Client: The target is a DUF416 family protein, with this sequence: MPDWRRIAFMTYCCERMFPNYVDFSKETEFGDASVLRNSLDYIWEWIEFGKLNEDAATLVKACEKQAPDTEDFTSIYTSAALDAAAATAITINATASPTAMHLIDVASLSRDTVDLFVQFQEDIDPNDPRLEGMVCGSQLMQNELRIQKESLEFLVNLEGGRETVTKVLRARWSNLDNGSLKLAQLG

The starting minibinder is: MVFKFYRELEEKALKLFEEALEYYGKDDIDYDEFKEFLEKRKGLNPFAALRLWFLVRKARRRLRR

Backbone model:
């Protein structure tokens, strides 16, 4: 799979995580969600045209500034906000030097966000030996796992020119109403 | 860098876990013991404790492989 398709998979993970950052930022009044939004839009431009319209190191630093220190907040969205900022920064870095590790790291962050949130939301005892099964059986985790599998398969089998394909991807995967911590249902 | 910072977070979580083992004089501890150590000795809030525990478990699974 070409590098720009790998970046598109990672960017879709970030797009599902971005609304979680918005929720965190609204609840705590910390950070600037527009920094992450702008970065994702620059990454989509790179996916379409092969060039970032801003310096990668500058964007990474801007995203890092939006990452909360989790010791400072008690919001259920705190870890999700940190993960969103980190995943976005990793994806920006990947536009300069894509590796399989970048894709694995971003996919893992997207799953870990859901995992930890389910534990908080369902008040799961972390000592419970059924913990992994309860998380995996949750609708949120099943949805995230399904999307990761289906989006990867879609990108592997996708045909067409880069610019045309990117327009389809942005229409479907950018600016989502619901992130990974909400089921796509009554909005 | 953010991804290097994440590695440092996992290492910090493992170090805190090892400190908790030494504090209790045990070969292993559960979440309630780890959380108590973090709150009592490090002044951390309960949400930070759960995230650090998550990182400990993630790192231990990686080391077992």
């Amino acid at each position: 799979m070409p590098d720009w398709r790998r970046i598109a998979f990672m960017t879709y993970c970030c797009e599902r995580m971005f609304p979680n950052y918005v929720d965190f930022s609204k609840e705590t009044e910390f950070g600037d969600a527009s920094v992450l939004r702008n970065s994702l839009d620059y990454i989509w431009e790179w996916i379409e045209f092969g060039k970032l319209n801003e310096d990668a190191a500058t964007l990474v630093k801007a995203c890092e500034k939006q990452a909360p220190d989790t010791e400072d907040f008690t919001s259920i969205y705190t870890s999700a906000a940190l993960d969103a900022a980190a995943a976005t920064a990793i994806t920006i870095n990947a536009t300069a030097s894509p590796t399989a590790m970048h894709l694995i790291d971003v996919a893992s962050l997207s799953r870990d966000t859901v995992d930890l949130f389910v534990q908080f939301q369902e008040d799961i005892d972390p000592n419970d030996p059924r913990l992994e099964g309860m998380v995996c059986g949750s609708q949120l985790m099943q949805n995230e796992l399904r999307i990761q599998k289906e989006s990867l398969e879609f990108l592997v089998n996708l045909e067409g020119g880069r610019e045309t394909v990117t327009k389809v991807l942005r229409a479907r995967w950018s600016n989502l109403d619901n992130g990974s911590l909400k089921l796509a249902q009554l909005g | 860098m953010v991804f290097k910072f994440y590695r440092e977070l996992e290492e910090k979580a493992l170090k805190l876990f090892e400190e908790a083992l030494e504090y209790y004089g045990k070969d292993d501890i559960d979440y309630d013991e780890f959380k108590e150590f973090l709150e009592k000795r490090k002044g951390l809030n309960p949400f930070a404790a759960l995230r650090l525990w998550f990182l400990v478990r993630k790192a231990r699974r990686r080391l077992r492989r």

Consultant: Every structure here, and every gain, loss or lack of change, is a computational estimate rather than a measurement.

Client: The first trial changes binder Phe47 to Thr. What happens?

Consultant: It is predicted to be very harmful. In the binder's third helix, Phe47 rests against target Thr74 and Phe120. With Thr, the binder shifts, and this residue hydrogen bonds to target His102 instead. Binder Tyr6 and Leu50 also lose contact with target Asp83 and Leu116, respectively. The large ring may help seat the binder.

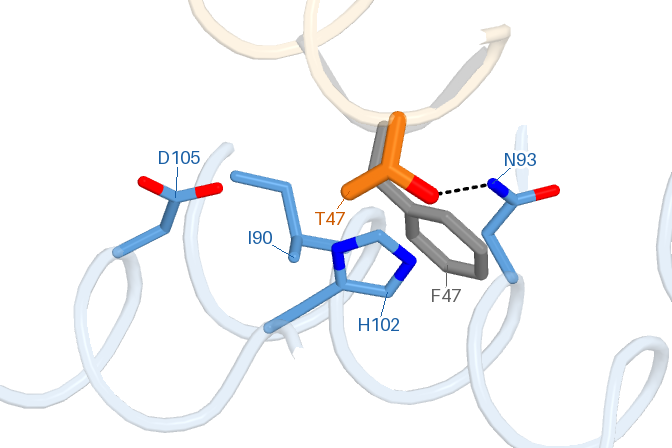
Phe47 to Thr, with the old binder laid onto the new pose, the old side chain gray, the new one orange, and target Ile90, Asn93, His102 and Asp105 blue. These views use one predicted model apiece and draw its polar contacts as dashes; only those that persist from model to model count as bonds in the text.

Client: What about binder Asp30 to Asn?

Consultant: The prediction is neutral, so the starting design remains the running best. Both residues lie against target Asn127 from a binder loop. Asn is similar in size but uncharged, which suggests the negative charge is dispensable.

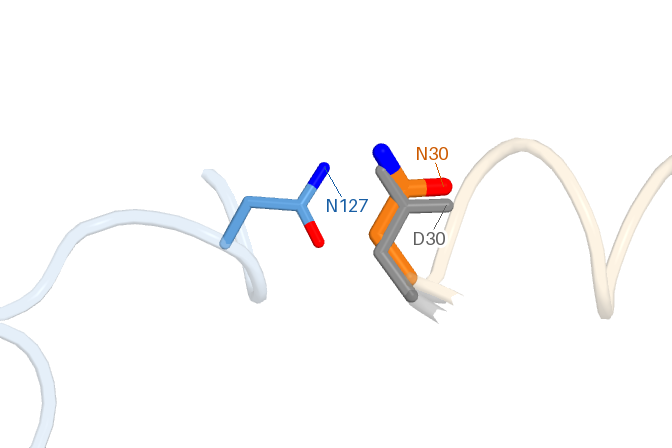
Asp30 to Asn, beside target Asn127.

Client: And binder Asp30 to Glu?

Consultant: This is predicted to destabilize the complex greatly. Glu keeps the charge but is one carbon longer, and it only grazes target Asn127. Since Asn is tolerated, length probably matters more than charge here.

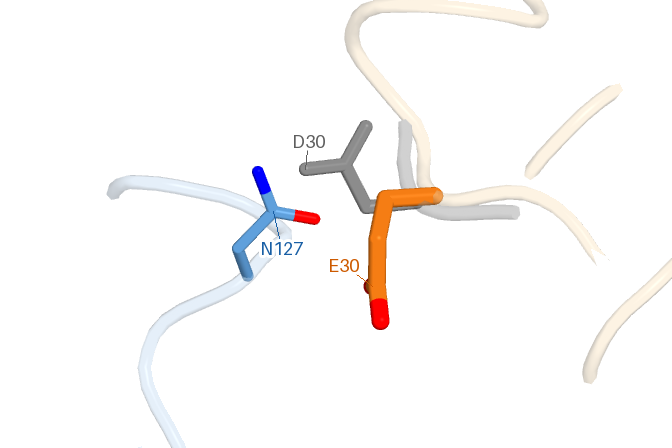
Asp30 to Glu, beside target Asn127.

Client: How does the binder fare with Tyr31 to Phe and Phe47 to Thr together?

Consultant: The pair is predicted to be deleterious. In the second helix, Phe31 keeps Tyr's contact with target Pro126 and its backbone hydrogen bond to target Asn127. Thr47 this time stays against target Thr74 and Phe120, though it offers less nonpolar surface than a ring. The penalty is milder than with Thr47 alone, so Phe31 may soften it.

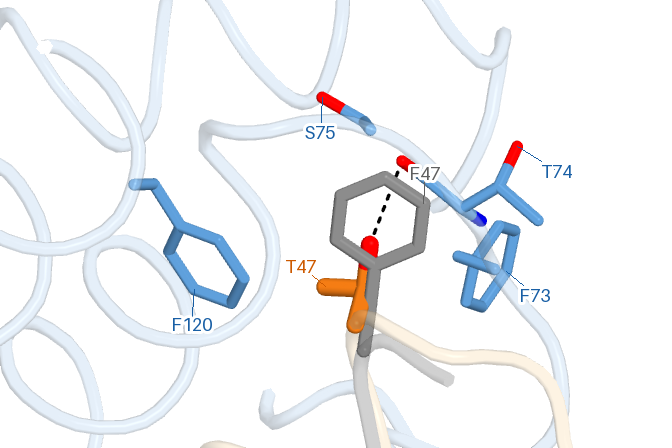
Phe47 to Thr, with target Phe73, Thr74, Ser75 and Phe120.

Client: What does binder Val2 to Ile do?

Consultant: It is predicted to be harmless, but brings no gain and is not kept. Val2, in the opening loop, has no lasting partner, whereas Ile reaches target Glu64, Ala86, Ala89 and Ile90. Added contact need not improve a design.

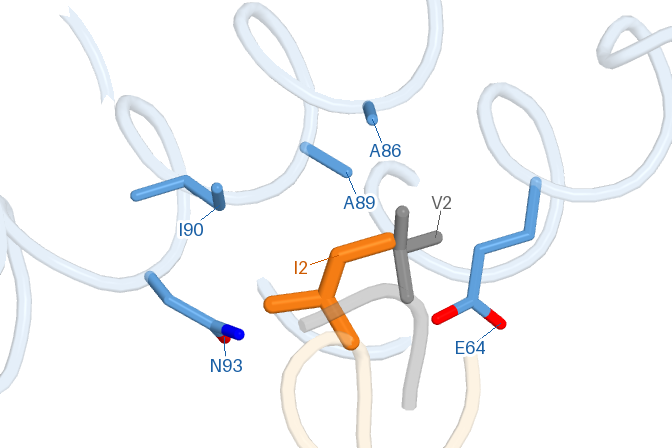
Val2 to Ile, with target Glu64, Ala86, Ala89 and Ile90.

Client: Suppose the binder changes Asp30 to Gln and Leu50 to Trp?

Consultant: Together they are predicted to be strongly deleterious. Gln30, like Glu, only brushes target Asn127. In the third helix, Leu50 fits among target Leu116, Phe120 and Pro126. Trp gives up Leu116, meets target Ile124 and hydrogen bonds to target Gln119. Either Gln's length or Trp's bulk could be responsible.

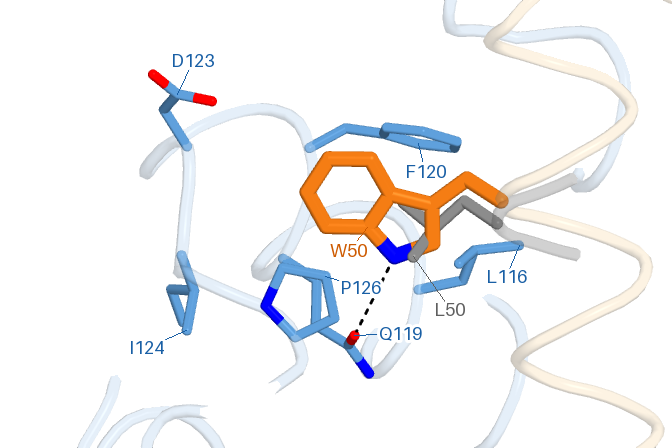
Leu50 to Trp, with target Leu116, Gln119, Phe120, Ile124 and Pro126.

Client: What comes of binder Lys12 to Arg?

Consultant: This replacement is predicted to stabilize the complex, and it enters the running best. From the first helix, Lys12 forms a salt bridge with target Glu71. Arg bridges to both Asp69 and Glu71 in that target loop, probably because its broad, positively charged guanidinium group can span neighboring carboxylates.

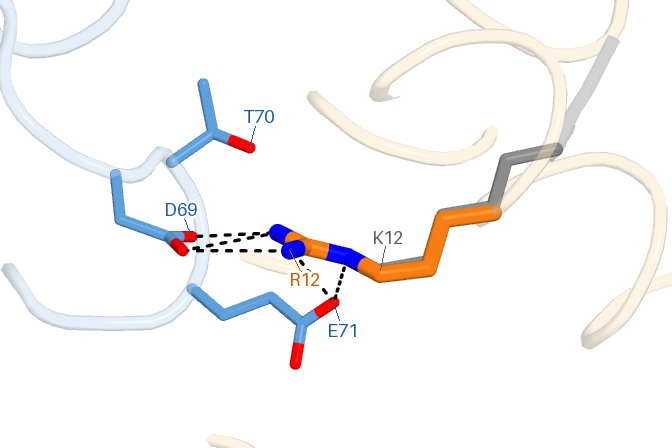
Lys12 to Arg, with target Asp69, Thr70 and Glu71.

Client: With Arg12 in place, what about binder Lys58 to Phe?

Consultant: A very harmful effect is predicted. Lys58, in the third helix, lies along target Asp112 and forms a salt bridge with it. Phe has no charge to offer and finds no consistent partner. Contacts change elsewhere too, but the lost charge pair is the likeliest cause.

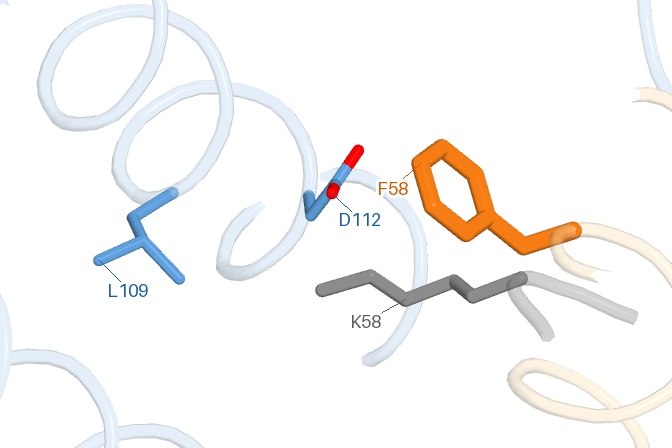
Lys58 to Phe, with target Leu109 and Asp112.

Client: And binder Arg12 to Gly?

Consultant: That is predicted to destabilize the complex. The salt bridges to target Asp69 and Glu71 vanish with the side chain, and binder Tyr6 loses target Leu82. The missing charge probably matters, and flexible Gly may also weaken the helix. Arg12 stays.

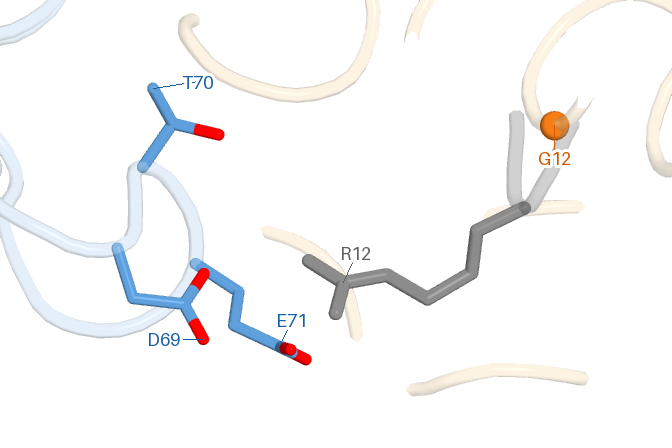
Arg12 to Gly, with target Asp69, Thr70 and Glu71.

Client: How does binder Arg51 to Ala turn out?

Consultant: It is predicted to be neutral and is not carried forward. In the running best, Arg51 extends from the third helix to hydrogen bond with the backbone of target Thr70 and Phe73, also touching target Thr78, Leu116 and Phe120. Ala makes only glancing contact. Binder Phe47 gains target Ile76, but the contacts do not readily explain why so much can be spared.

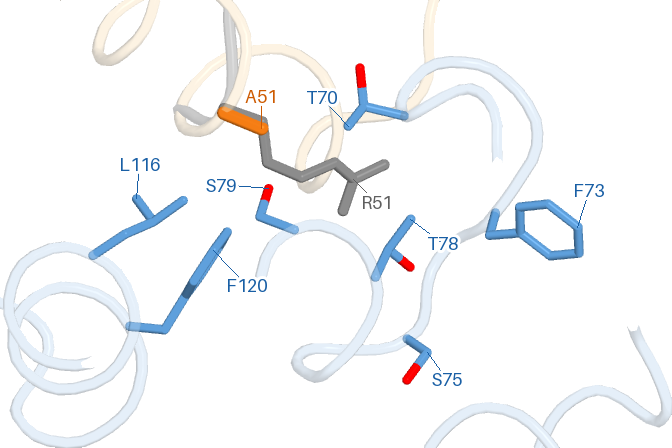
Arg51 to Ala, with target Thr70, Phe73, Ser79, Leu116 and Phe120.

Client: What about binder Arg57 to Leu?

Consultant: This one is predicted to be harmful. Arg57, also in the third helix, forms a salt bridge with target Glu132, while Leu makes no sustained contact. A nonpolar side chain presumably forfeits a useful attraction.

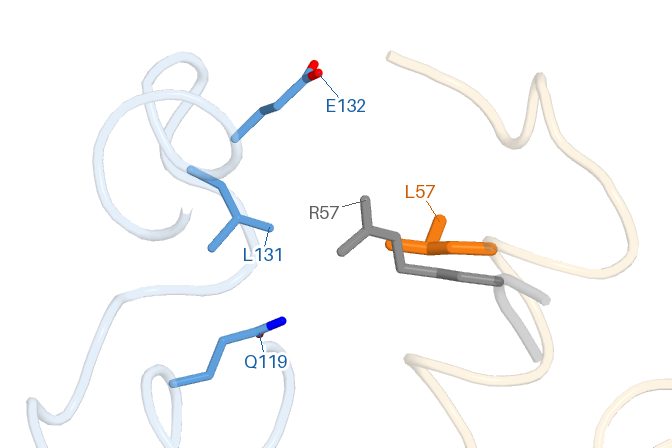
Arg57 to Leu, with target Gln119, Leu131 and Glu132.

Client: And binder Arg51 to Ser?

Consultant: Ser is predicted to be harmless, leaving the running best as it is. It trades Arg's hydrogen bonds to the backbone of target Thr70 and Phe73 for one to target Ser79. Together with Ala, this suggests the position needs neither length nor charge.

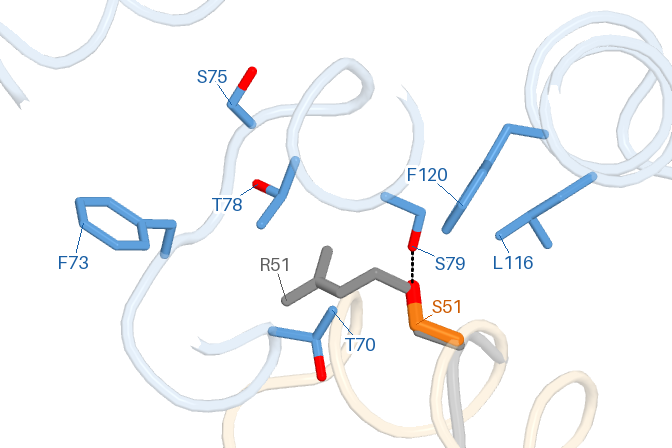
Arg51 to Ser, with target Thr70, Phe73 and Ser79.

Client: What if the binder combines Val2 to Ser with Tyr31 to Phe?

Consultant: The combination is predicted to be beneficial, and both join Arg12 in the running best. Going into this trial, Val2 touches target Glu64, Ala86 and Ala89, with a backbone hydrogen bond to Glu64. Ser2 only skims target Ile90, Asn93, His102 and Asp105. Phe31 preserves the contacts with target Pro126 and Asn127, so Tyr's hydroxyl seems unnecessary. These contacts do not explain the gain, and neither replacement can take the credit alone.

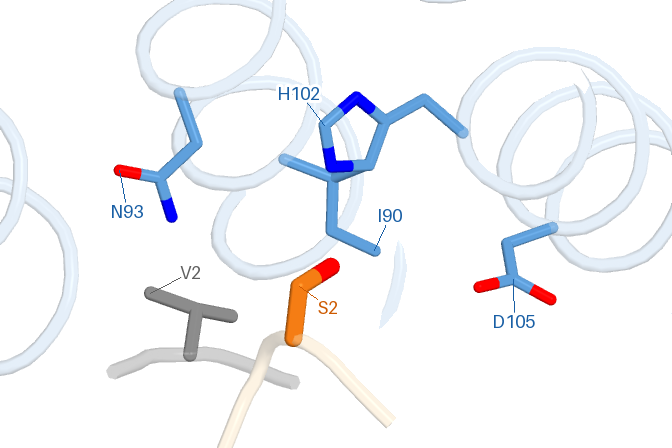
Val2 to Ser, with the old binder laid onto the new pose, near target Ile90, Asn93, His102 and Asp105.

Client: From there, what do binder Tyr6 to Phe and Leu9 to Pro do?

Consultant: They are predicted to destabilize the complex severely. Both original residues meet target Leu82 from the first helix. Phe6 keeps target Leu109 but exchanges Leu82 for target Asp105, and Pro9 has no regular partner. Binder Phe3 loses target Ala67, while binder Phe5 and Arg12 lose target Asp69. Proline lacks the backbone NH that a helix uses and may distort this stretch, though its effect is not isolated.

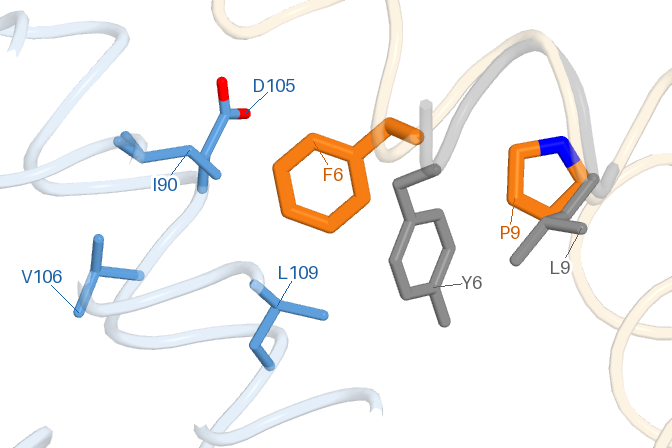
Tyr6 to Phe and Leu9 to Pro, with the old binder laid onto the new pose, near target Ile90, Asp105, Val106 and Leu109.

Client: How about binder Ser2 to Arg with Leu52 to Tyr?

Consultant: That pairing is predicted to be deleterious. Arg2 settles against target His102, which Ser only brushes. In the third helix, Tyr52 keeps Leu's contact with target Glu71 and adds a hydrogen bond. However, binder Asn45 and Arg51 lose hydrogen bonds to the backbone of target Glu71 and Thr70, respectively. A disturbed fit along that loop may outweigh the additions.

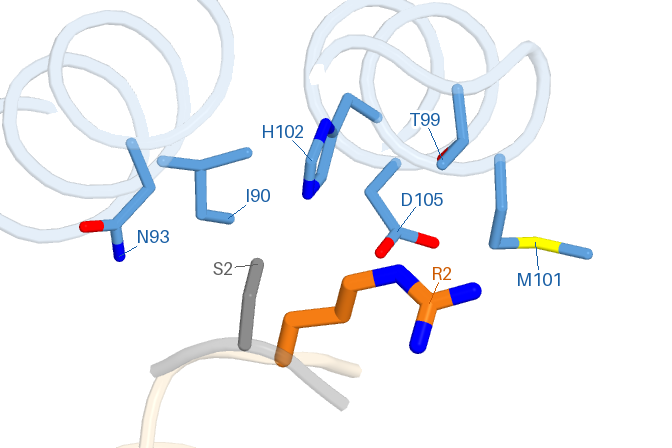
Ser2 to Arg, with target Ile90, Asn93, His102 and Asp105.

Client: And binder Arg51 to Ser with Lys58 to Phe?

Consultant: The result is predicted to be highly harmful. Ser51 keeps only faint contacts in place of Arg's hydrogen bonds, and Phe58 hardly reaches target Asp112, losing the salt bridge. The earlier single replacements point to Phe58 as the main cause.

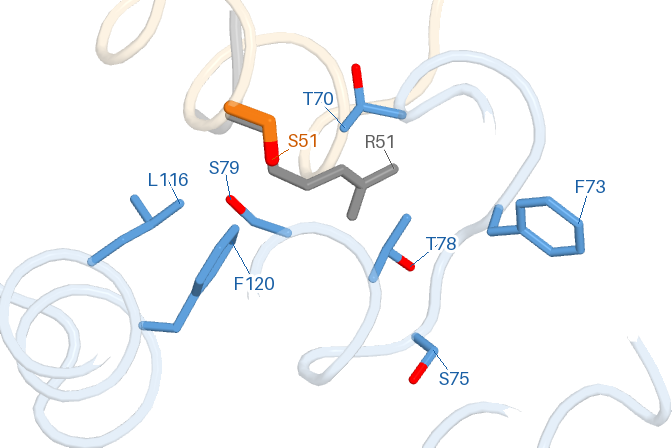
Arg51 to Ser, with target Thr70, Ser79, Leu116 and Phe120.

Client: What about binder Phe5 to Leu with Lys58 to Phe?

Consultant: A large destabilization of the complex is predicted. In the first helix, Phe5 covers target Ala67, Pro68, Asp69 and Leu82, while the smaller Leu retains only Ala67 and Leu82. Phe58 again gives up the salt bridge to target Asp112. Since that replacement is very harmful alone, Leu5's share is unclear.

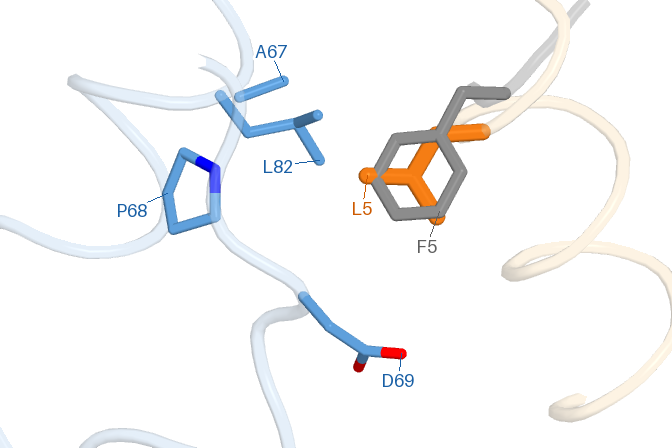
Phe5 to Leu, with target Ala67, Pro68, Asp69 and Leu82.

Client: Which design is best overall?

Consultant: The one carrying Val2 to Ser, Lys12 to Arg and Tyr31 to Phe. Together they are predicted to stabilize the complex greatly relative to the start, and the interface is modelled with confidence. Its sequence is: MSFKFYRELEERALKLFEEALEYYGKDDIDFDEFKEFLEKRKGLNPFAALRLWFLVRKARRRLRR

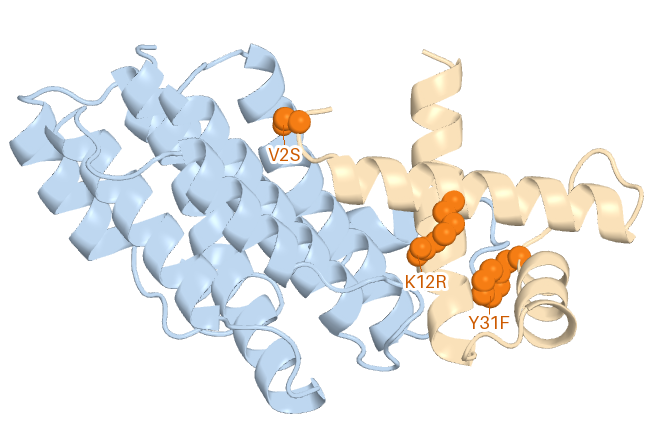
The final complex, with the target pale blue, the binder pale orange, and the changed side chains of Ser2, Arg12 and Phe31 as orange spheres.

Client: So what does this target want from a binder?

Consultant: The predictions favor positive side chains facing its acidic residues: Arg12 for target Asp69 and Glu71, and Lys58 for target Asp112. Binder Arg57 is also preferred over Leu, although its salt bridge is not seen in the final model.

They also favor nonpolar contact, with Phe47 by target Thr74, Leu50 among target Leu116, Phe120 and Pro126, and Phe31 on Pro126, accompanied by binder Ser2. Binder Phe5, Tyr6 and Leu9 cover target Leu82. Binder Phe3 and Phe54 add packing, and binder Asp32 and Asn45 add hydrogen bonds, though no trial replaces them. Binder position 30 suits a short Asp or Asn, while position 51 tolerates Ala or Ser.

In the binder, the predictions argue against Glu30, Thr47, and giving up charge through Gly12, Leu57 or Phe58. Trp50 and Pro9 are suspect too, but appear only alongside other replacements.